Comparing antibody variants against ribosomal protein uL29

The surface this antibody Fv covers is mostly helical and rich in lysine and arginine, with a few loop residues alongside. It belongs to large ribosomal subunit protein uL29 from Chloroflexota. Every structure and binding outcome here comes from computation rather than experiment.

Target sequence: MRVHDVRELNDDQLREELTKAYREYQNLRFRMTTNQLPDTNQPKLVRKSIARLKTIMRERGLDQ

Starting Fv: VH: EVQLVQSGAEVKKPGESLKISCKGSGYTSDIYDLGWVRQMPGKGLEWMGLISSVSGETEYSPSFQGQVTISADKSITTAYLQWSSLKASDTAMYYCARADIPMTDVFDSWGQGTLVTVSS VL: DIVMTQTPLSSPVTLGQPASISCRSSQSLVDSDGDTGLSWLQQRPGQPPRLLIYEASSRASGVPDRFSGSGAGTDFTLKISRVEAEDVGVYYCMQSFKSPETFGGGTKVEIK

Predicted starting complex, target first:
């Protein structure tokens, strides 16, 4: 998810998207460790999305 | 301004262990990767791997998987690179670097380097 | 792994003349967000690497505008419009699109 798109999310949407991204990352990690995911850049993209979501949440004072 | 200060040069013998460090300061974002890059004498740059401030996870180049350990302190402000048993072929300059994920998403800040010399 | 091929290996240049460095990737570096995971580094003699260009064409902070990056997909170019003495060093392209991240072999720019 691009930073521009993340900035358009409201506070509830930010929390929801972050939760979804962590869950997707955990799923990708599991599939990688069981050889069910070919060598791709999907884990890197999801990690980048997590970074962007957390950055915007921190800017808005929503970080835990 | 971001600064990465690495631990001092090391002279070691084959078979010895070693842990070098890279301490960051001046961060404007807590969302970053800290990585390690090897440069053998007279050679190019080799990406070794990184640790993410987002997940605490490490990633390794296949060339370095099982050869080194990348770790960090709890805040992921100081990164470490360690060997359990050094080889003469580990003689190189080791750089740490930081990628500001939301901004550049590439290694945009670099440490001064740590020279590791391994000889009998 | 993504192979990064740089040419030339060495680029001797007369002061004030342009230099051009090519980098080719074994696959596209454009991700699904439209970001291009290609950067250029400068390493002056005896110094750590320094970021010059990221996202194929964006200059890093403090980098003079005589440095420009271009290209898309798999073919990329770094240009120095007027080489100065301080530009002597080795230049690397780097992809950060996919793990493991990889570098080109480097191009040595020197004054002839």
């Amino acid at each position: 998810m691009r930073v521009h798109d993340v900035r358009e999310l409201n506070d509830d949407q930010l929390r929801e998207e972050l939760t979804k991204a962590y869950r997707e990352y955990q799923n990708l990690r599991f599939r990688m460790t069981t050889n069910q995911l070919p060598d791709t850049n999907q884990p890197k993209l999801v990690r980048k999305s997590i970074a962007r979501l957390k950055t915007i949440m921190r800017e808005r004072g929503l970080d835990q | 301004e971001v600064q990465l200060v690495q631990s001092g040069a090391e002279v070691k013998k084959p078979g010895e262990s070693l842990k070098i460090s890279c301490k960051g300061s001046g961060y404007t974002s807590d969302i970053y990767d800290l990585g390690w890059v090897r440069q053998m004498p007279g050679k190019g740059l080799e990406w070794m791997g990184l640790i993410s401030s987002v997940s605490g996870e490490t990633e390794y180049s296949p060339s370095f998987q099982g050869q080194v350990t990348i770790s960090a302190d709890k805040s992921i402000t100081t990164a470490y690179l360690q060997w359990s048993s050094l080889k003469a072929s580990d003689t190189a300059m080791y750089y740490c670097a930081r990628a500001d994920i939301p901004m550049t998403d590439v290694f945009d800040s670099w440490g001064q380097g740590t020279l590791v010399t391994v000889s009998s | 792994d993504i192979v990064m091929t740089q040419t030339p290996l060495s680029s001797p240049v007369t002061l004030g003349q342009p230099a051009s460095i090519s980098c080719r990737s074994s696959q596209s570096l454009v991700d699904s967000d439209g970001d291009t995971g290609l950067s250029w580094l400068q390493q002056r003699p005896g110094q750590p690497p320094r970021l010059l260009i990221y996202e194929a064409s964006s200059r890093a902070s403090g980098v003079p505008d005589r440095f420009s990056g271009s290209g898309a997909g798999t073919d990329f170019t770094l240009k120095i419009s007027r080489v100065e003495a301080e530009d002597v060093g080795v230049y690397y392209c780097m992809q950060s699109f996919k793990s493991p991240e990889t570098f080109g072999g480097g191009t040595k720019v020197e004054i002839k």

H: and L: mark the binder's heavy and light chains, and residues without a prefix belong to the target. Numbering runs sequentially along each chain. Each variant is compared with the baseline, meaning the best design so far.

H:Ser55Asp in CDR-H2 produces tighter predicted binding than the starting design. The serine has no lasting contact with the target, whereas the aspartate rests against Tyr25, hydrogen-bonds to it and forms a salt bridge with Arg29. H:Glu57 gives up its own bridge to Arg29, so the gain may owe more to Tyr25 than to the added charge. This variant becomes the baseline.

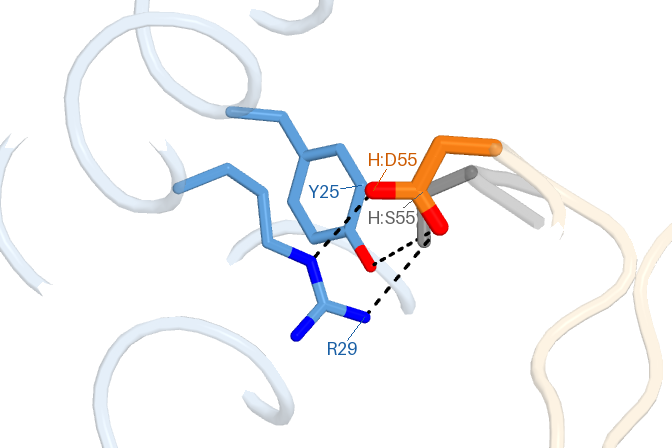
H:Ser55Asp with Tyr25 and Arg29, the old binder laid onto the new pose, showing the old side chain in gray, the new one in orange and target residues in blue. Each close-up shows one of several predicted models, with close polar atoms joined by dashes; the discussion ignores those that don't recur across predictions.

For L:Lys98Thr in CDR-L3, the computed outcome is flat. The lysine lies against Thr40 in a target loop, and the threonine hydrogen-bonds to that residue's backbone instead. One modest contact seems to substitute for another, and the baseline keeps its lysine.

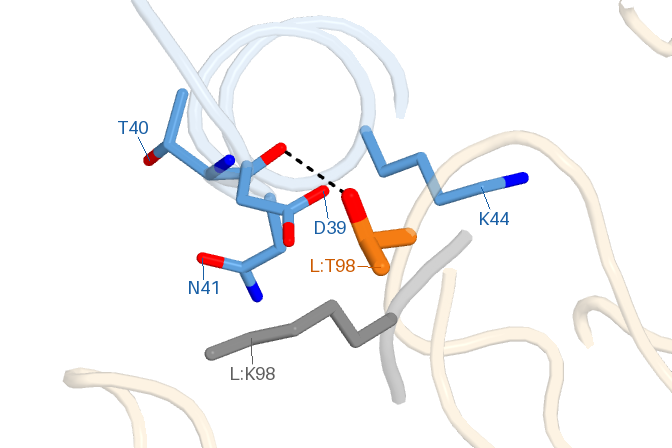
L:Lys98Thr with Asp39, Thr40, Asn41 and Lys44.

Next door, the L:Ser99Asp change is predicted to be neutral for binding. The serine only grazes Thr40, while the aspartate hydrogen-bonds to it through the binder's backbone and forms a salt bridge with Lys44. The contacts don't explain the lack of a gain, though L:Glu101 already pairs with that lysine in the starting design. The serine stays.

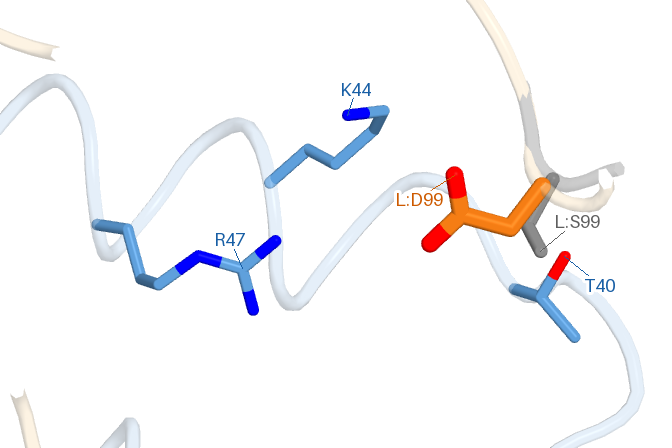
L:Ser99Asp with Thr40, Lys44 and Arg47.

What H:Asp55Phe produces in the model is essentially unaltered binding. The Arg29 salt bridge and Tyr25 hydrogen bond go, and the ring lies against Tyr22, Tyr25 and Gln26. Broader packing apparently makes up for the polar contacts. Both residues reach Tyr25, which the original serine does not. The aspartate is retained.

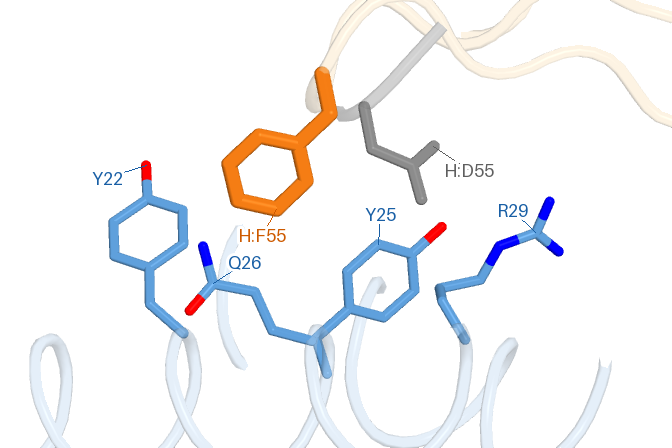
H:Asp55Phe with Tyr22, Tyr25, Gln26 and Arg29.

The H:Asp33Tyr variant, in CDR-H1, is predicted to perform far worse than the baseline. The aspartate forms a salt bridge with Arg47. With tyrosine the binder cannot be placed reliably, so there are no new contacts to interpret. Losing the charge, adding a bulky ring or both could be responsible, and the replacement is dropped.

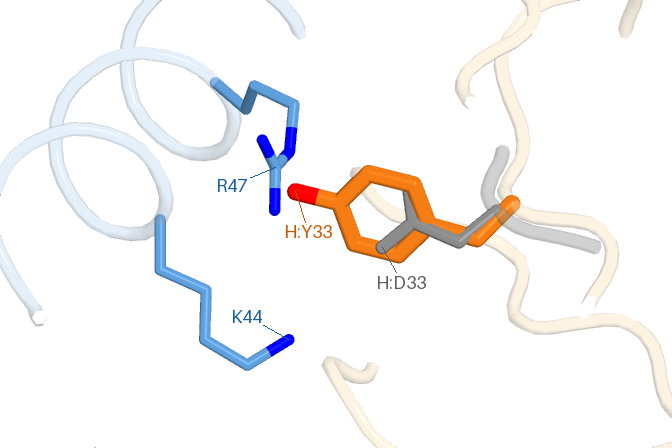
H:Asp33Tyr, laid onto the earlier design's pose, with Lys44 and Arg47.

L:Ser99Gly gives modelled binding equivalent to the baseline's. The serine's faint contact with Thr40 gives way to similarly faint ones with Asp39 and Lys44. Since serine, aspartate and glycine fare alike, this side chain probably contributes little. The baseline stands.

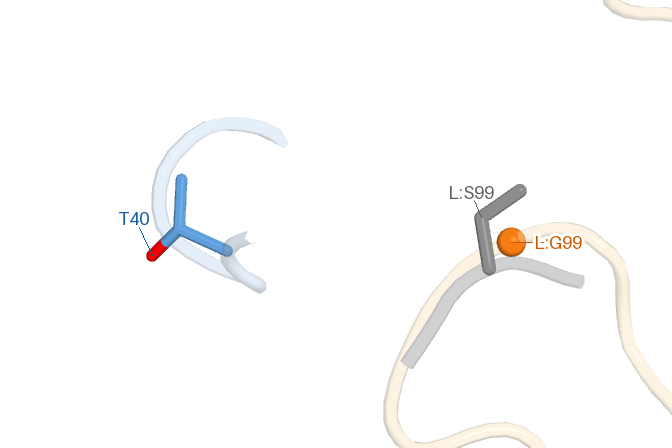
L:Ser99Gly with Thr40.

For H:Pro102Ala in CDR-H3, the computed outcome is positive for binding. Both residues sit against Ala51, but the alanine's backbone also hydrogen-bonds to Arg52. Nearby, H:Ile101 gains contact with Arg47 as H:Val54 loses it, and H:Asp105 trades its salt bridge with Lys48 for bridges with Lys44 and Arg47. Removing the proline ring plausibly lets the loop settle better along the helix. The alanine joins H:Asp55 in the baseline.

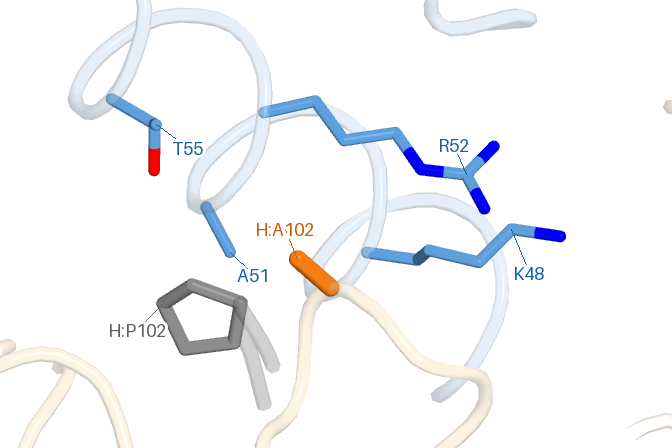
H:Pro102Ala with Lys48, Ala51, Arg52 and Thr55.

The L:Asp31Gln change in CDR-L1 hurts predicted binding. Contact with Leu45 survives, but the salt bridge to Lys48 becomes a hydrogen bond from a neutral amide. The links from H:Ala102 to Arg52, H:Asp105 to Arg47 and L:Asp33 to the Met1 backbone also disappear, although the heavy chain gains other contacts. The charge seems to matter beside Lys48, and the aspartate stays.

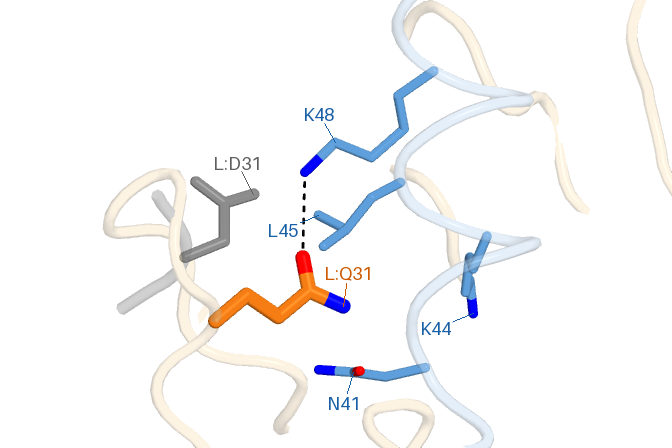
L:Asp31Gln with Asn41, Lys44, Leu45 and Lys48.

What L:Lys98Gln produces is much the same computed binding. In the current baseline, the lysine touches Asp39, Thr40 and Asn41 and forms a salt bridge with Asp39. Glutamine keeps only the contacts with Thr40 and Asn41, which suggests that the bridge is worth little. It is not carried forward.

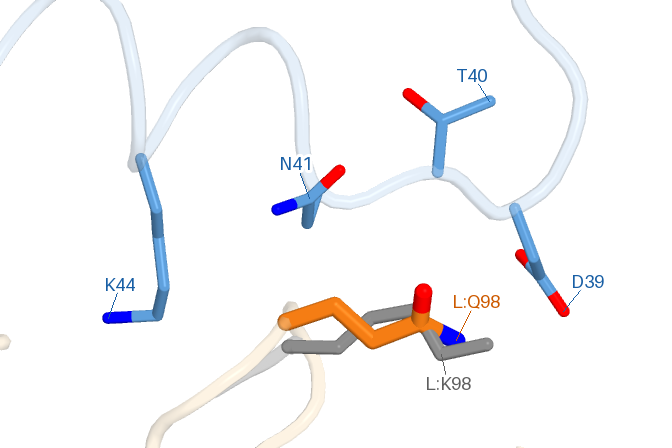
L:Lys98Gln with Asp39, Thr40, Asn41 and Lys44.

The H:Ala102Asp variant performs worse than the baseline in the model. Aspartate still meets Ala51 and adds a hydrogen bond to Thr55, but the backbone bond to Arg52 is lost. So are the salt bridges from H:Asp105 to Arg47 and from L:Asp33 to Lys48. Even on a basic surface, an extra acid can apparently upset existing pairs. Alanine remains.

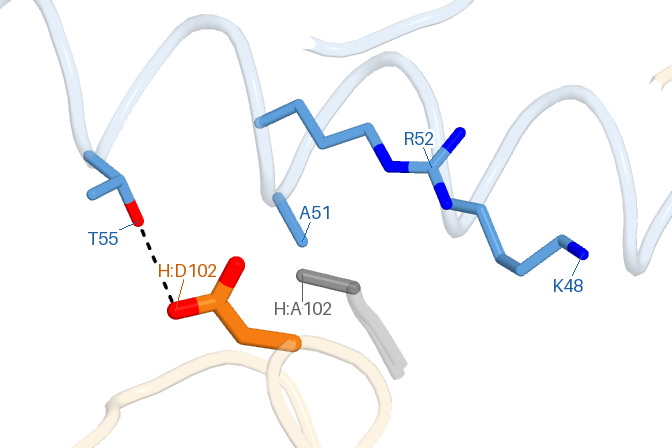
H:Ala102Asp with Lys48, Ala51, Arg52 and Thr55.

H:Ser53Pro in CDR-H2 produces tighter predicted binding than the baseline. Neither residue makes steady contact with the target, so the effect looks indirect. Neighbouring H:Val54 now nestles against Arg47 and Ile50, and H:Asp30 gains a salt bridge with Lys54. Proline restricts the backbone and may hold this loop in a suitable shape. It enters the baseline.

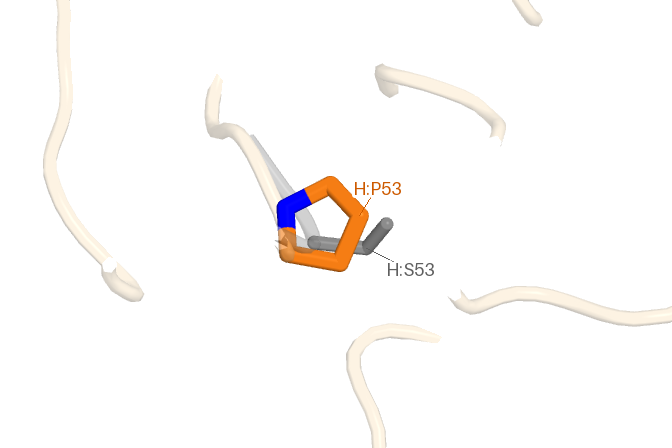
H:Ser53Pro, with no target residue near enough to be drawn.

For L:Glu101Ala in CDR-L3, the computed outcome is negative for binding. The glutamate lies along Lys44 and pairs with its charge, while the short, neutral alanine makes no lasting contact. That lost pairing is the likely cause, and a hydrogen bond gained between H:Asp55 and Tyr25 does not offset it. The glutamate is kept.

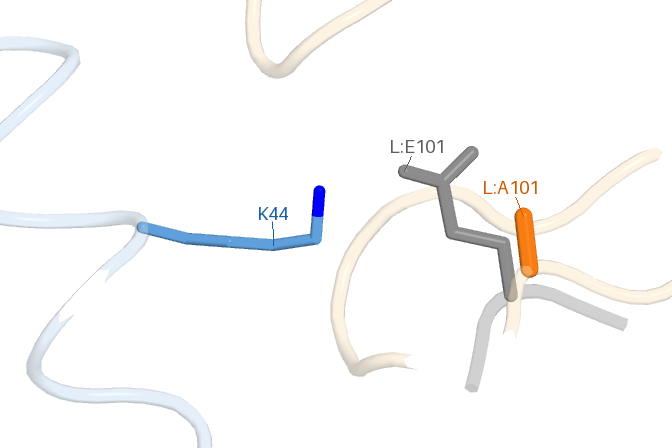
L:Glu101Ala with Lys44.

The L:Lys98His change is predicted to hurt binding. Histidine still touches Asp39, Thr40 and Asn41, with hydrogen bonds to Asp39 and the Thr40 backbone in place of the salt bridge. Charge loss is a poor explanation, because threonine and glutamine are tolerated on earlier baselines. H:Val54 does lose contact with Ile50, but the cause remains unclear. Lysine stays.

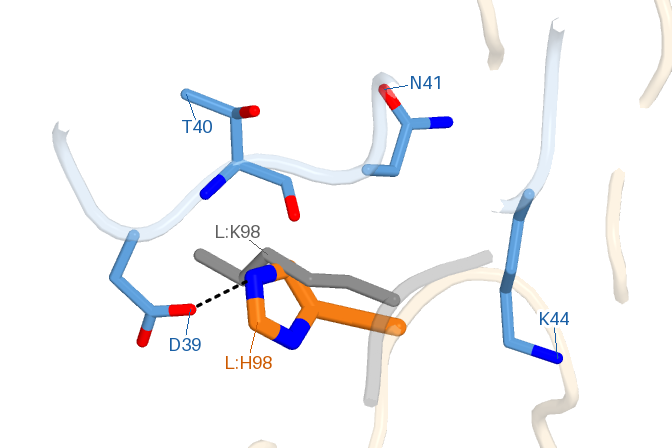
L:Lys98His with Asp39, Thr40, Asn41 and Lys44.

What H:Thr104Trp in CDR-H3 produces is weaker modelled binding. The threonine just brushes Lys48, whereas tryptophan spreads over Asn41, Lys44, Leu45 and Lys48. Meanwhile, L:Asp33 loses its packing against Lys48, and L:Lys98 no longer touches Thr40. The large ring may crowd a patch that the light chain already serves, and it is not kept.

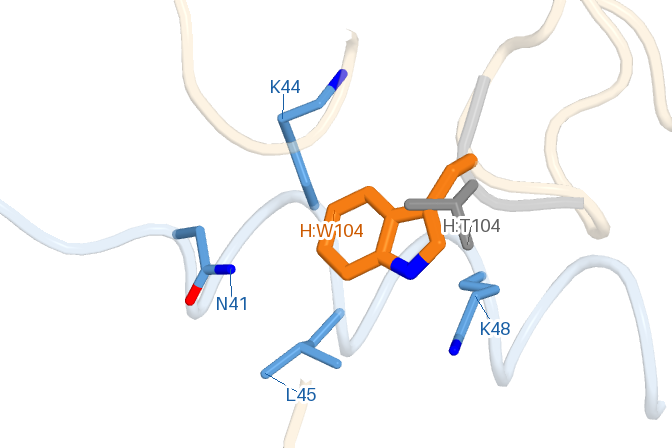
H:Thr104Trp with Asn41, Lys44, Leu45 and Lys48.

The H:Ile101Val variant, also in CDR-H3, is expected to perform worse than the baseline. Valine touches Arg47 and Ala51, just as isoleucine does. Elsewhere, H:Val54 loses contact with Arg47 and H:Ala102 gains contact with Ala51. These shifts explain little, but the smaller side chain may fill the space less snugly. Isoleucine remains.

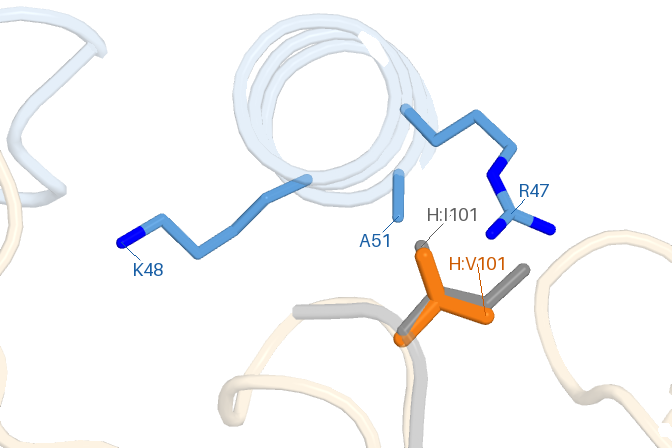
H:Ile101Val with Arg47, Lys48 and Ala51.

The best design overall carries H:Ser53Pro, H:Ser55Asp and H:Pro102Ala. Its predicted binding is far better than that of the starting Fv, and its interface is modelled with confidence.

Final Fv: VH: EVQLVQSGAEVKKPGESLKISCKGSGYTSDIYDLGWVRQMPGKGLEWMGLISPVDGETEYSPSFQGQVTISADKSITTAYLQWSSLKASDTAMYYCARADIAMTDVFDSWGQGTLVTVSS VL: DIVMTQTPLSSPVTLGQPASISCRSSQSLVDSDGDTGLSWLQQRPGQPPRLLIYEASSRASGVPDRFSGSGAGTDFTLKISRVEAEDVGVYYCMQSFKSPETFGGGTKVEIK

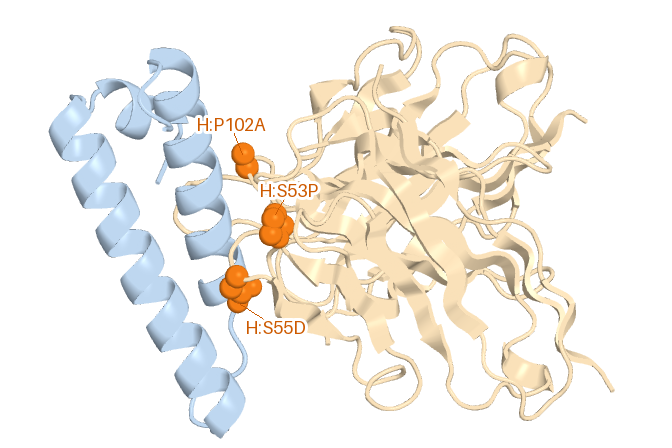
The whole final complex, with the target in pale blue, the binder in pale orange and the side chains that differ from the start as orange spheres.

For this target, the predictions favor acidic side chains placed against particular lysines and arginines. The clearest cases are H:Asp33 with Arg47, L:Asp31 with Lys48 and L:Glu101 with Lys44, since the replacement tried at each weakens computed binding. The final model also pairs H:Asp30 with Lys54 and Arg58, H:Glu59 with Arg47, H:Asp105 with Lys44 and Arg47, and both L:Asp33 and L:Asp35 with Lys48 and Arg52, although no variant tests those positions.

Around these charges, the predictions favor close fit and, apparently, the right loop shape: isoleucine over valine at H:101, alanine over proline or aspartate at H:102, and proline over serine at H:53. At H:55 they favor a side chain that reaches Tyr25, whether aspartate or phenylalanine. L:99 tolerates every residue tried, and L:98 accepts lysine, threonine or glutamine. They argue against histidine at L:98, tryptophan at H:104, removing the tested acids at H:33, L:31 and L:101, and assuming that more negative charge or more contact will help by itself.